The binder covers a surface of helices, strands and loops on a DNA-binding PadR family transcriptional regulator from Longispora, where aromatic and aliphatic side chains lie among exposed arginines. The binder itself is a 63-residue miniprotein that presents two helices to this surface. All structures here are computed, and every effect on binding comes from calculation rather than experiment.

The target sequence is: MRQPRDLNATSAATLGLLHRLTSATAGELARAAEADISPFWGITRSQIFRELPLLAGRGLVGAGDTGPRGSVPYHLTDAGREAFGAWLVGAPHPQQPREELLLRIGFGQHLGPEDLELLLDRHRKVHAARLAHHETERAALAEAGEPYRLVTCEYAIRYERMVLSWIEDLPKLLLTD

The starting binder, which serves as the first parent sequence, is: SEELKEEFEDAREEFEAQLIYISEEVLPNIDGDISPEELENVVKTYDLQKKNFIEAKKRLISQ

In silico complex, binder last:
Amino acid sequence: MRQPRDLNATSAATLGLLHRLTSATAGELARAAEADISPFWGITRSQIFRELPLLAGRGLVGAGDTGPRGSVPYHLTDAGREAFGAWLVGAPHPQQPREELLLRIGFGQHLGPEDLELLLDRHRKVHAARLAHHETERAALAEAGEPYRLVTCEYAIRYERMVLSWIEDLPKLLLTD
Amino acid sequence: SEELKEEFEDAREEFEAQLIYISEEVLPNIDGDISPEELENVVKTYDLQKKNFIEAKKRLISQ
């Protein structure tokens, strides 16, 4: 069996979802990832489906007996639980922010004032909608009593508020000496 | 039904992902890094997914 300690974040998220769900088909896992992880970790349905062969081959997840409709259920093995636990306490990796708005603004000298305002207005609308969604989600999570999901949702709210505040301030920032 | 279509789509994508893993990761490394235990896990998983793929197709056709 391969070494369990070298999980990437996508693999670890997959194991974590299985840890929570106990047993899930690939479709169920992909839907859970979209609902719970995709808002802050760019994980797609395709990525979940492609992770399962790797994790199963490495013995970190197991495929169980098919259910009444033939669907293959997956579960976390003991080796998978150990690998996920080790990842949770492992050393952090440096990350580079990947923000399209920042990239576009970095080339802002090529934008006329009208185009800049259009760009900012479009992004303002997107982030305002995201903020409203996260605020609704926070209320539901608080009622469900899920504190760790609640604090990651709170991070998302603060992020969207920061972006919106930055967009509002951008004309002033561009005039600063 | 839409439920049967979704089940077939999941089974197809699941089986496709397994085939890709075998062709891109397992077979190219069969003489090196692929242990007998990993190969056994891969084949066992393949067998389950293949059965599900076939059954899902049968169910979809019979609706």
């Amino acid at each position: 069996m391969r070494q369990p300690r070298d999980l990437n974040a996508t693999s670890a998220a997959t194991l974590g979802l299985l840890h929570r769900l106990t047993s899930a088909t690939a479709g169920e896992l992909a839907r859970a990832a979209e609902a719970d992880i995709s808002p802050f970790w760019g994980i797609t349905r395709s990525q979940i489906f492609r992770e399962l062969p790797l994790l199963a081959g490495r013995g970190l997840v197991g495929a169980g007996d098919t259910g009444p409709r033939g669907s293959v259920p997956y579960h976390l093995t003991d080796a998978g639980r150990e690998a996920f636990g080790a990842w949770l306490v492992g050393a952090p990796h440096p990350q580079q922010p990947r923000e399209e708005l920042l990239l576009r603004i970095g080339f802002g000298q090529h934008l006329g004032p009208e185009d800049l305002e259009l760009l900012l207005d479009r992004h303002r609308k997107v982030h305002a909608a995201r903020l409203a969604h996260h605020e609704t989600e926070r209320a539901a999570l608080a009622e469900a009593g899920e504190p760790y999901r609640l604090v990651t949702c709170e991070y998302a709210i603060r992020y969207e508020r920061m972006v919106l505040s930055w967009i509002e301030d951008l004309p002033k920032l561009l005039l600063t000496d | 039904s839409e439920e049967l279509k979704e089940e077939f789509e999941d089974a197809r994508e699941e089986f496709e992902a397994q085939l890709i893993y075998i062709s891109e990761e397992v077979l190219p490394n069969i003489d090196g890094d692929i242990s007998p235990e990993e190969l056994e896990n891969v084949v066992k998983t393949y067998d389950l997914q293949k059965k599900n793929f076939i059954e899902a197709k049968k169910r979809l056709i019979s609706q």

In the binder's second helix, Asn52 packs against the target's Gly70. What does Asn52→His do? Predicted affinity increases, and the change enters the parent sequence. Histidine keeps the Gly70 contact and also reaches the target's Ser71, so its flat ring probably covers more of this loop than the small amide does. Contacts also shift elsewhere, which makes that explanation tentative.

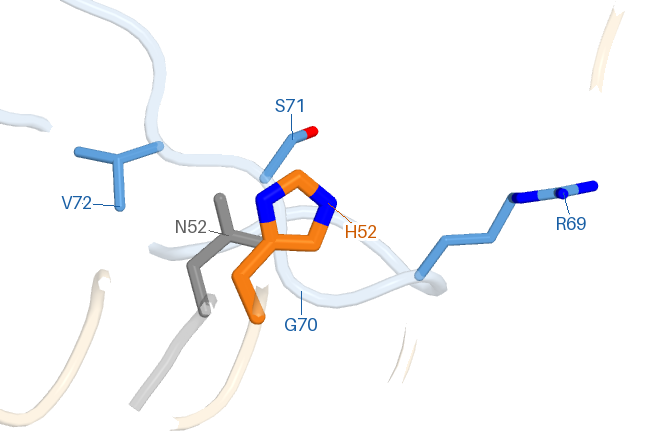
Asn52→His beside the target's Arg69, Gly70, Ser71 and Val72, with the old side chain gray, the new one orange and target residues blue. Each close-up shows one of several predicted models, with close polar atoms joined by dashes; the text follows the consensus of the predictions, so the two can differ.

Glu7, in the binder's first helix, forms a salt bridge with the target's Arg69. How does Glu7→Arg fare? Computed binding goes down sharply, and the model finds no reliable placement for the binder. There are no new contacts to inspect, but repulsion between the arginines is a plausible cause.

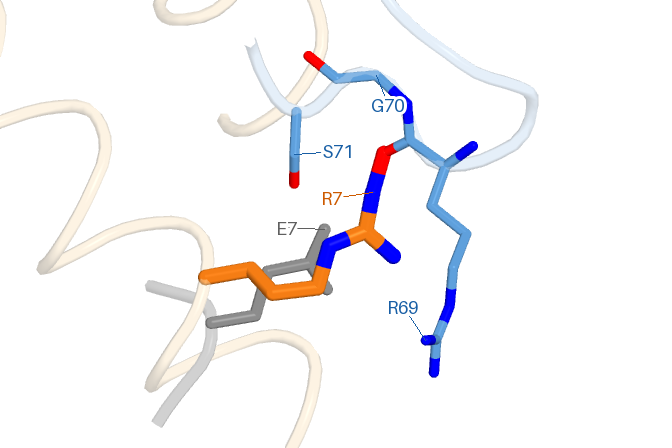
Glu7→Arg with the target's Arg69, Gly70 and Ser71.

Near the far end of that helix, Glu25 rests against the target's Leu54. Does Glu25→His make a difference? The variant scores about level with the parent sequence, which stays as it is. Histidine leans on Leu54 too, suggesting that this contact needs some side-chain surface and no particular charge.

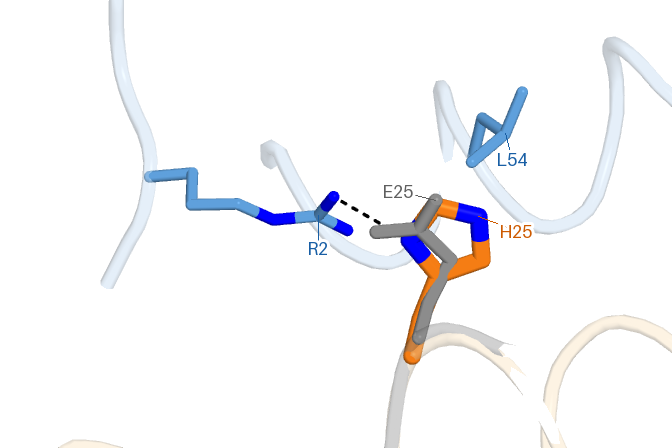
Glu25→His with the target's Arg2 and Leu54.

The binder's Gln18, also in the first helix, only grazes the target's Pro53. What follows from Gln18→Glu? Predicted affinity decreases. Glutamate grazes Pro53 just as lightly, so the contacts do not explain the loss. One possibility is that a charge is harder to accommodate than a neutral amide beside the nonpolar proline ring.

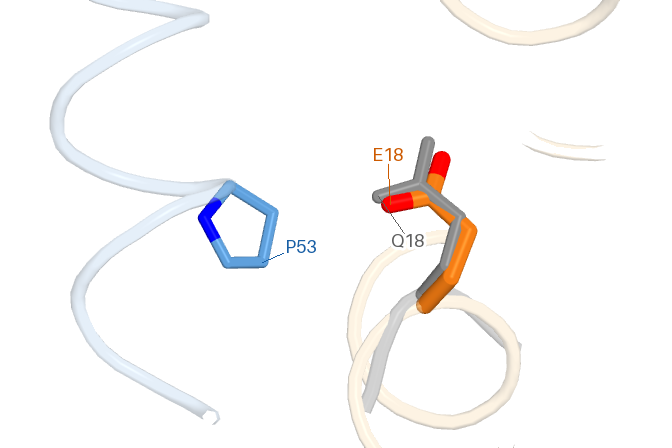
Gln18→Glu with the target's Pro53.

A turn earlier, Glu14 packs against the target's Ala26 and Phe49 and hydrogen-bonds to its Tyr74. What is the effect of Glu14→Tyr? The change is disfavored by the calculation. Tyrosine retains those interactions and adds packing on the target's Leu52, Pro53 and Tyr74. Elsewhere, however, the binder's Glu7, Ile20 and Tyr21 lose interactions while other residues gain them. The large ring may nudge the helix out of its preferred position, so touching more of the target need not help.

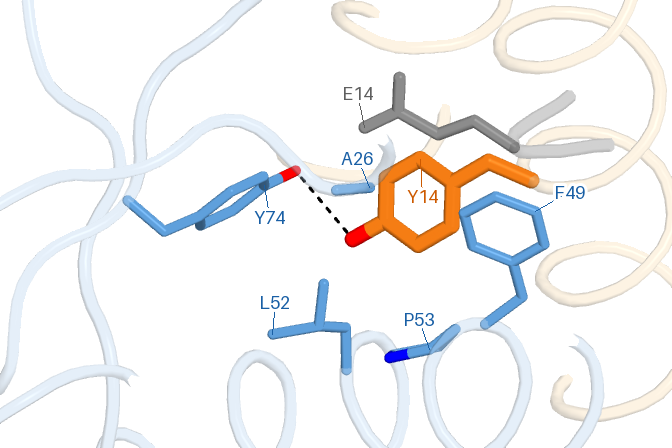
Glu14→Tyr among the target's Ala26, Phe49, Leu52, Pro53 and Tyr74.

Back at the binder's Glu7, salt-bridged to the target's Arg69, what happens with Glu7→Ile? Computed binding is essentially unchanged, and glutamate stays. Isoleucine only brushes Arg69, while the binder's Glu38 and Asn41 pick up contacts with the target's Gly57 and some first-helix packing is lost. Taken with the arginine variant, this suggests that the salt bridge is dispensable and that positive charge is what this position tolerates poorly.

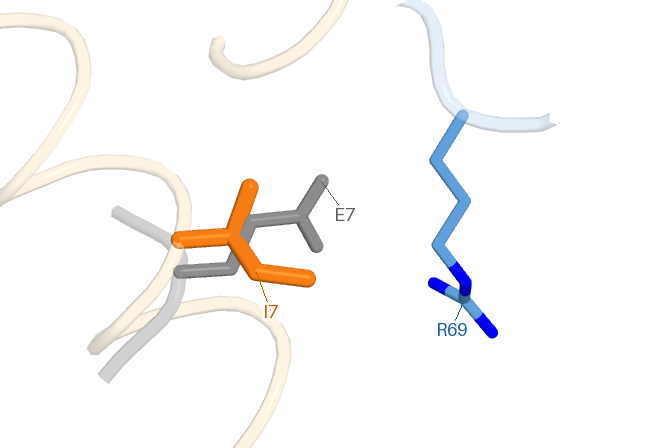
Glu7→Ile with the target's Arg69.

Ile20, in the binder's first helix, lies against the target's Arg50. How does Ile20→Leu compare? Predicted affinity holds steady, and the parent sequence keeps isoleucine. Leucine packs on the same arginine, although the binder's Ala17 no longer does. Either branching pattern seems able to cover the hydrocarbon part of Arg50.

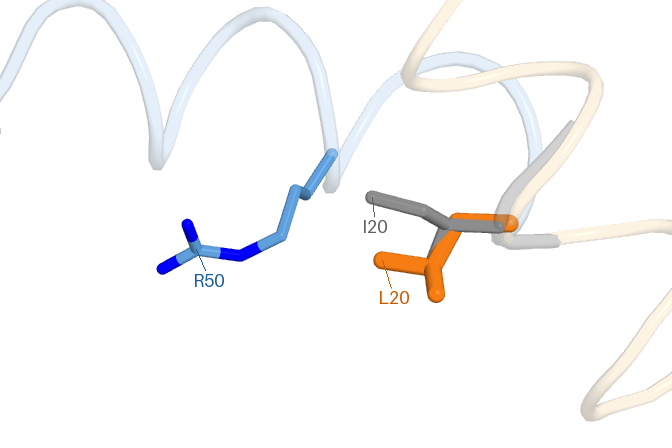
Ile20→Leu with the target's Arg50.

Its neighbor Tyr21 packs on the target's Pro53 and Leu54 and hydrogen-bonds to its Arg2. What comes of Tyr21→Arg? The variant is much less likely to bind, by the model, which cannot settle on a trustworthy complex. The change presumably takes an aromatic cover off a nonpolar patch while also bringing positive charge close to Arg2.

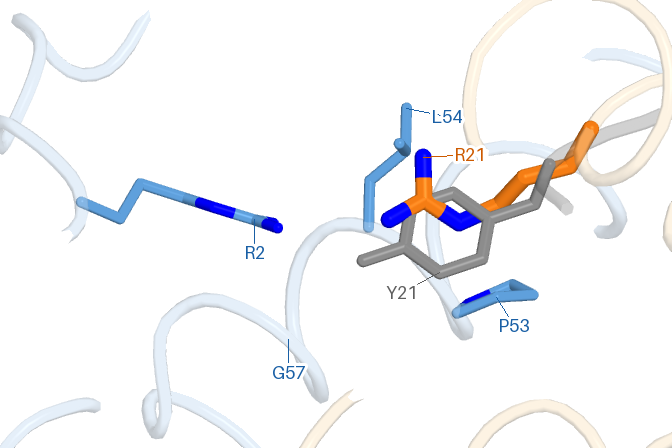
Tyr21→Arg with the target's Arg2, Pro53, Leu54 and Gly57.

Midway along the binder's first helix, Ala17 sits against the target's Phe49 and Arg50. Where does Ala17→Val leave the design? It scores far below the parent sequence. Valine still touches Phe49 but loses Arg50, as do the binder's Ile20 and Glu24. A branched side chain probably props the helices apart where they need to lie close, and valine is also less suited to a helix than alanine.

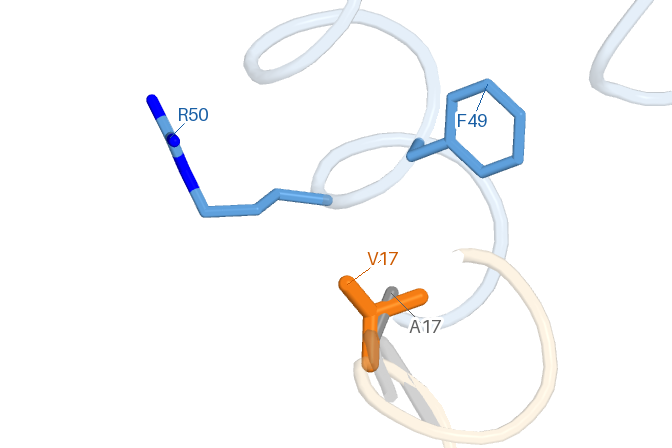
Ala17→Val with the target's Phe49 and Arg50.

Glu24, farther along that helix, makes a salt bridge with the target's Arg50. What does the model make of Glu24→Ile? Computed binding goes down. Isoleucine finds no lasting partner, and the binder's Ala17 and Ile20 also lose their packing on Arg50. The acid may help hold this flexible arginine against the binder, which a nonpolar side chain cannot do in the same way.

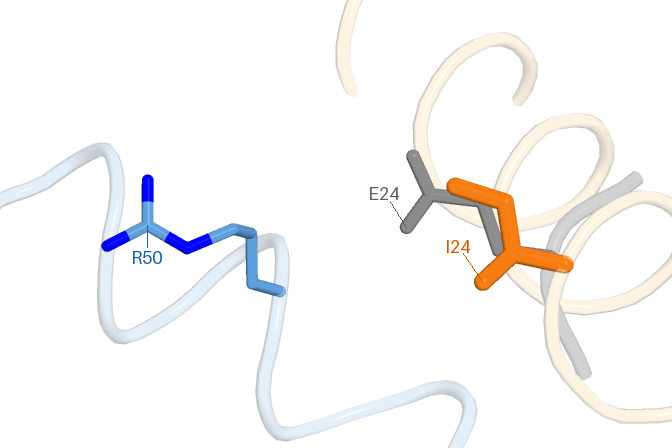
Glu24→Ile with the target's Arg50.

Returning to the binder's Ala17, packed on the target's Phe49 and Arg50, what about Ala17→Gly? Predicted affinity decreases, though less steeply than with valine. Glycine makes only glancing contact with the target's Phe49 and Pro53. Removing the methyl group likely leaves a gap and loosens the helix. With both a larger and a smaller residue faring worse, alanine appears to match the available space.

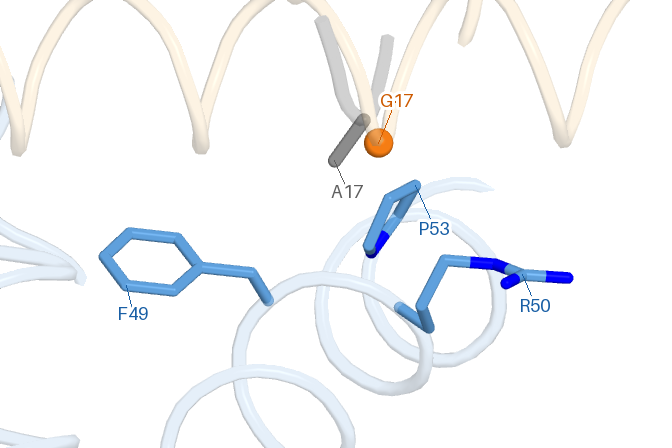
Ala17→Gly with the target's Phe49, Arg50 and Pro53.

Asp10, in the binder's first helix, packs on the target's Gly27 and forms salt bridges with its Arg31 and Arg45. What is the result of Asp10→Tyr? The calculation strongly disfavors it. Tyrosine hydrogen-bonds to the backbone of the target's Ala26 and Gly27 and packs on Gly27 and Phe49, but the salt bridges disappear, along with the one from the binder's Glu6 to Arg31. The new contacts apparently cannot replace a compact acid between these arginines.

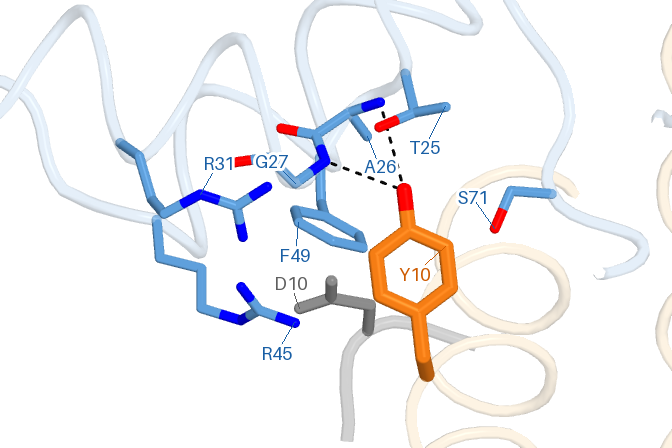
Asp10→Tyr with the target's Ala26, Gly27, Arg31, Arg45 and Phe49.

The binder's Tyr21, as before, covers the target's Pro53 and Leu54 and hydrogen-bonds to its Arg2. How does Tyr21→Asp turn out? Computed binding drops a long way. Aspartate forms a salt bridge with Arg2 and still touches Pro53, but no longer reaches Leu54. Since replacements of either charge fare badly, the ring's broad packing probably matters more than electrostatics with Arg2.

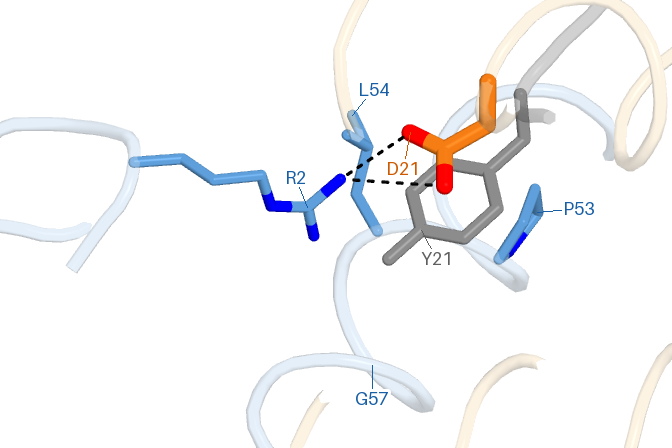
Tyr21→Asp with the target's Arg2, Pro53, Leu54 and Gly57.

In the binder's second helix, Thr45 has no consistent contact with the target. What does Thr45→Leu bring? The variant scores above the parent sequence and takes its place. Leucine packs on the target's Tyr74, a strand residue, probably because its longer nonpolar side chain spans a gap that threonine cannot. The gain comes even though the binder's Ile20 and Glu24 lose contact with the target's Arg50, so the Glu24 salt bridge does not seem essential in every setting.

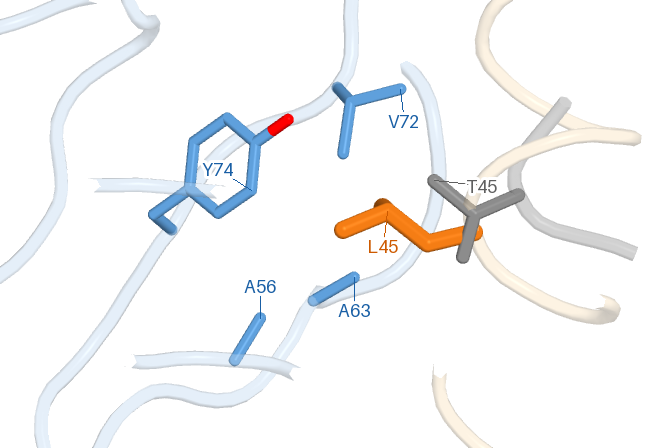
Thr45→Leu with the target's Ala56, Ala63, Val72 and Tyr74.

One turn along, the binder's Gln49 hydrogen-bonds to the same target Tyr74. Does Gln49→His alter the prediction? The variant is about as likely to bind, by the model, and glutamine is retained. Histidine keeps the hydrogen bond and adds packing on the target's Val72 and Tyr74, but the binder's Glu14 loses its hold on Tyr74 and Ala17 comes away from the target's Phe49. The gains and losses may simply cancel.

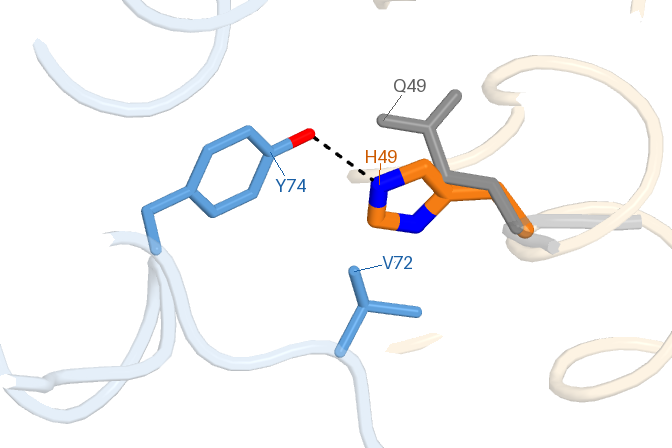
Gln49→His with the target's Val72 and Tyr74.

Asp33, in the loop between the binder's helices, touches the target's Arg2. What happens with Asp33→Gly? Predicted affinity hardly moves, and the change is not kept. Glycine has no stable contact, and the salt bridge from the binder's Glu38 to Arg2 also goes. These interactions near the target's N-terminus therefore seem to contribute little.

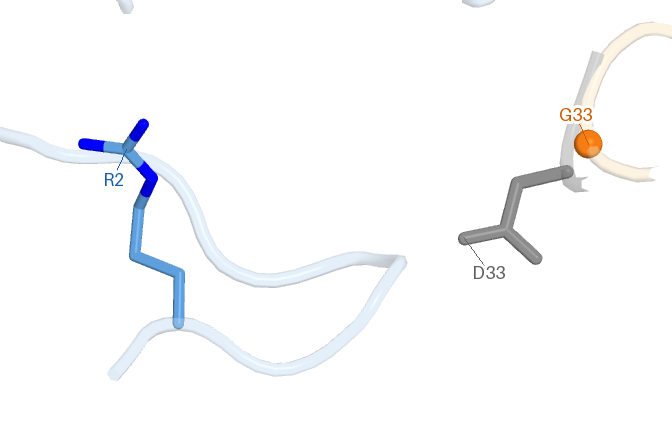
Asp33→Gly with the target's Arg2.

The best design overall carries Asn52→His/Thr45→Leu. It scores far above the starting binder, and its interface is predicted with confidence.

Its sequence is: SEELKEEFEDAREEFEAQLIYISEEVLPNIDGDISPEELENVVKLYDLQKKHFIEAKKRLISQ

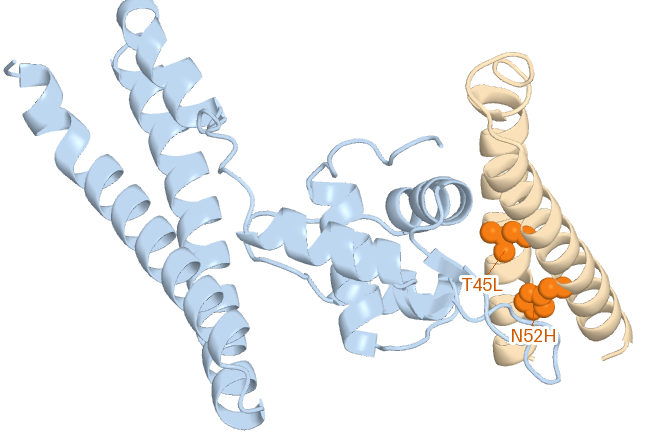
The whole final complex, with the target pale blue, the binder pale orange and the side chains that differ from the start as orange spheres.

On the binder's first helix, the predictions favor a compact acid at position 10, flanked by Glu6 and Glu13, facing the target's Arg31 and Arg45. They also favor alanine at 17 against the target's Phe49 and an aromatic ring at 21 across its Pro53 and Leu54. Glutamate is preferred to tyrosine at 14 and to isoleucine at 24, and glutamine to glutamate at 18. On the second helix, the calculation rewards leucine at 45 against the target's Tyr74 and histidine at 52 against its Gly70 and Ser71, with either glutamine or histidine at 49 hydrogen-bonding to Tyr74.

Binder positions 20, 25 and 33 accept the substitutions tried, and position 7 accepts a neutral residue. The predictions argue against positive charge at 7, either charge at 21, bulky rings at 10 or 14, and anything larger or smaller than alanine at 17.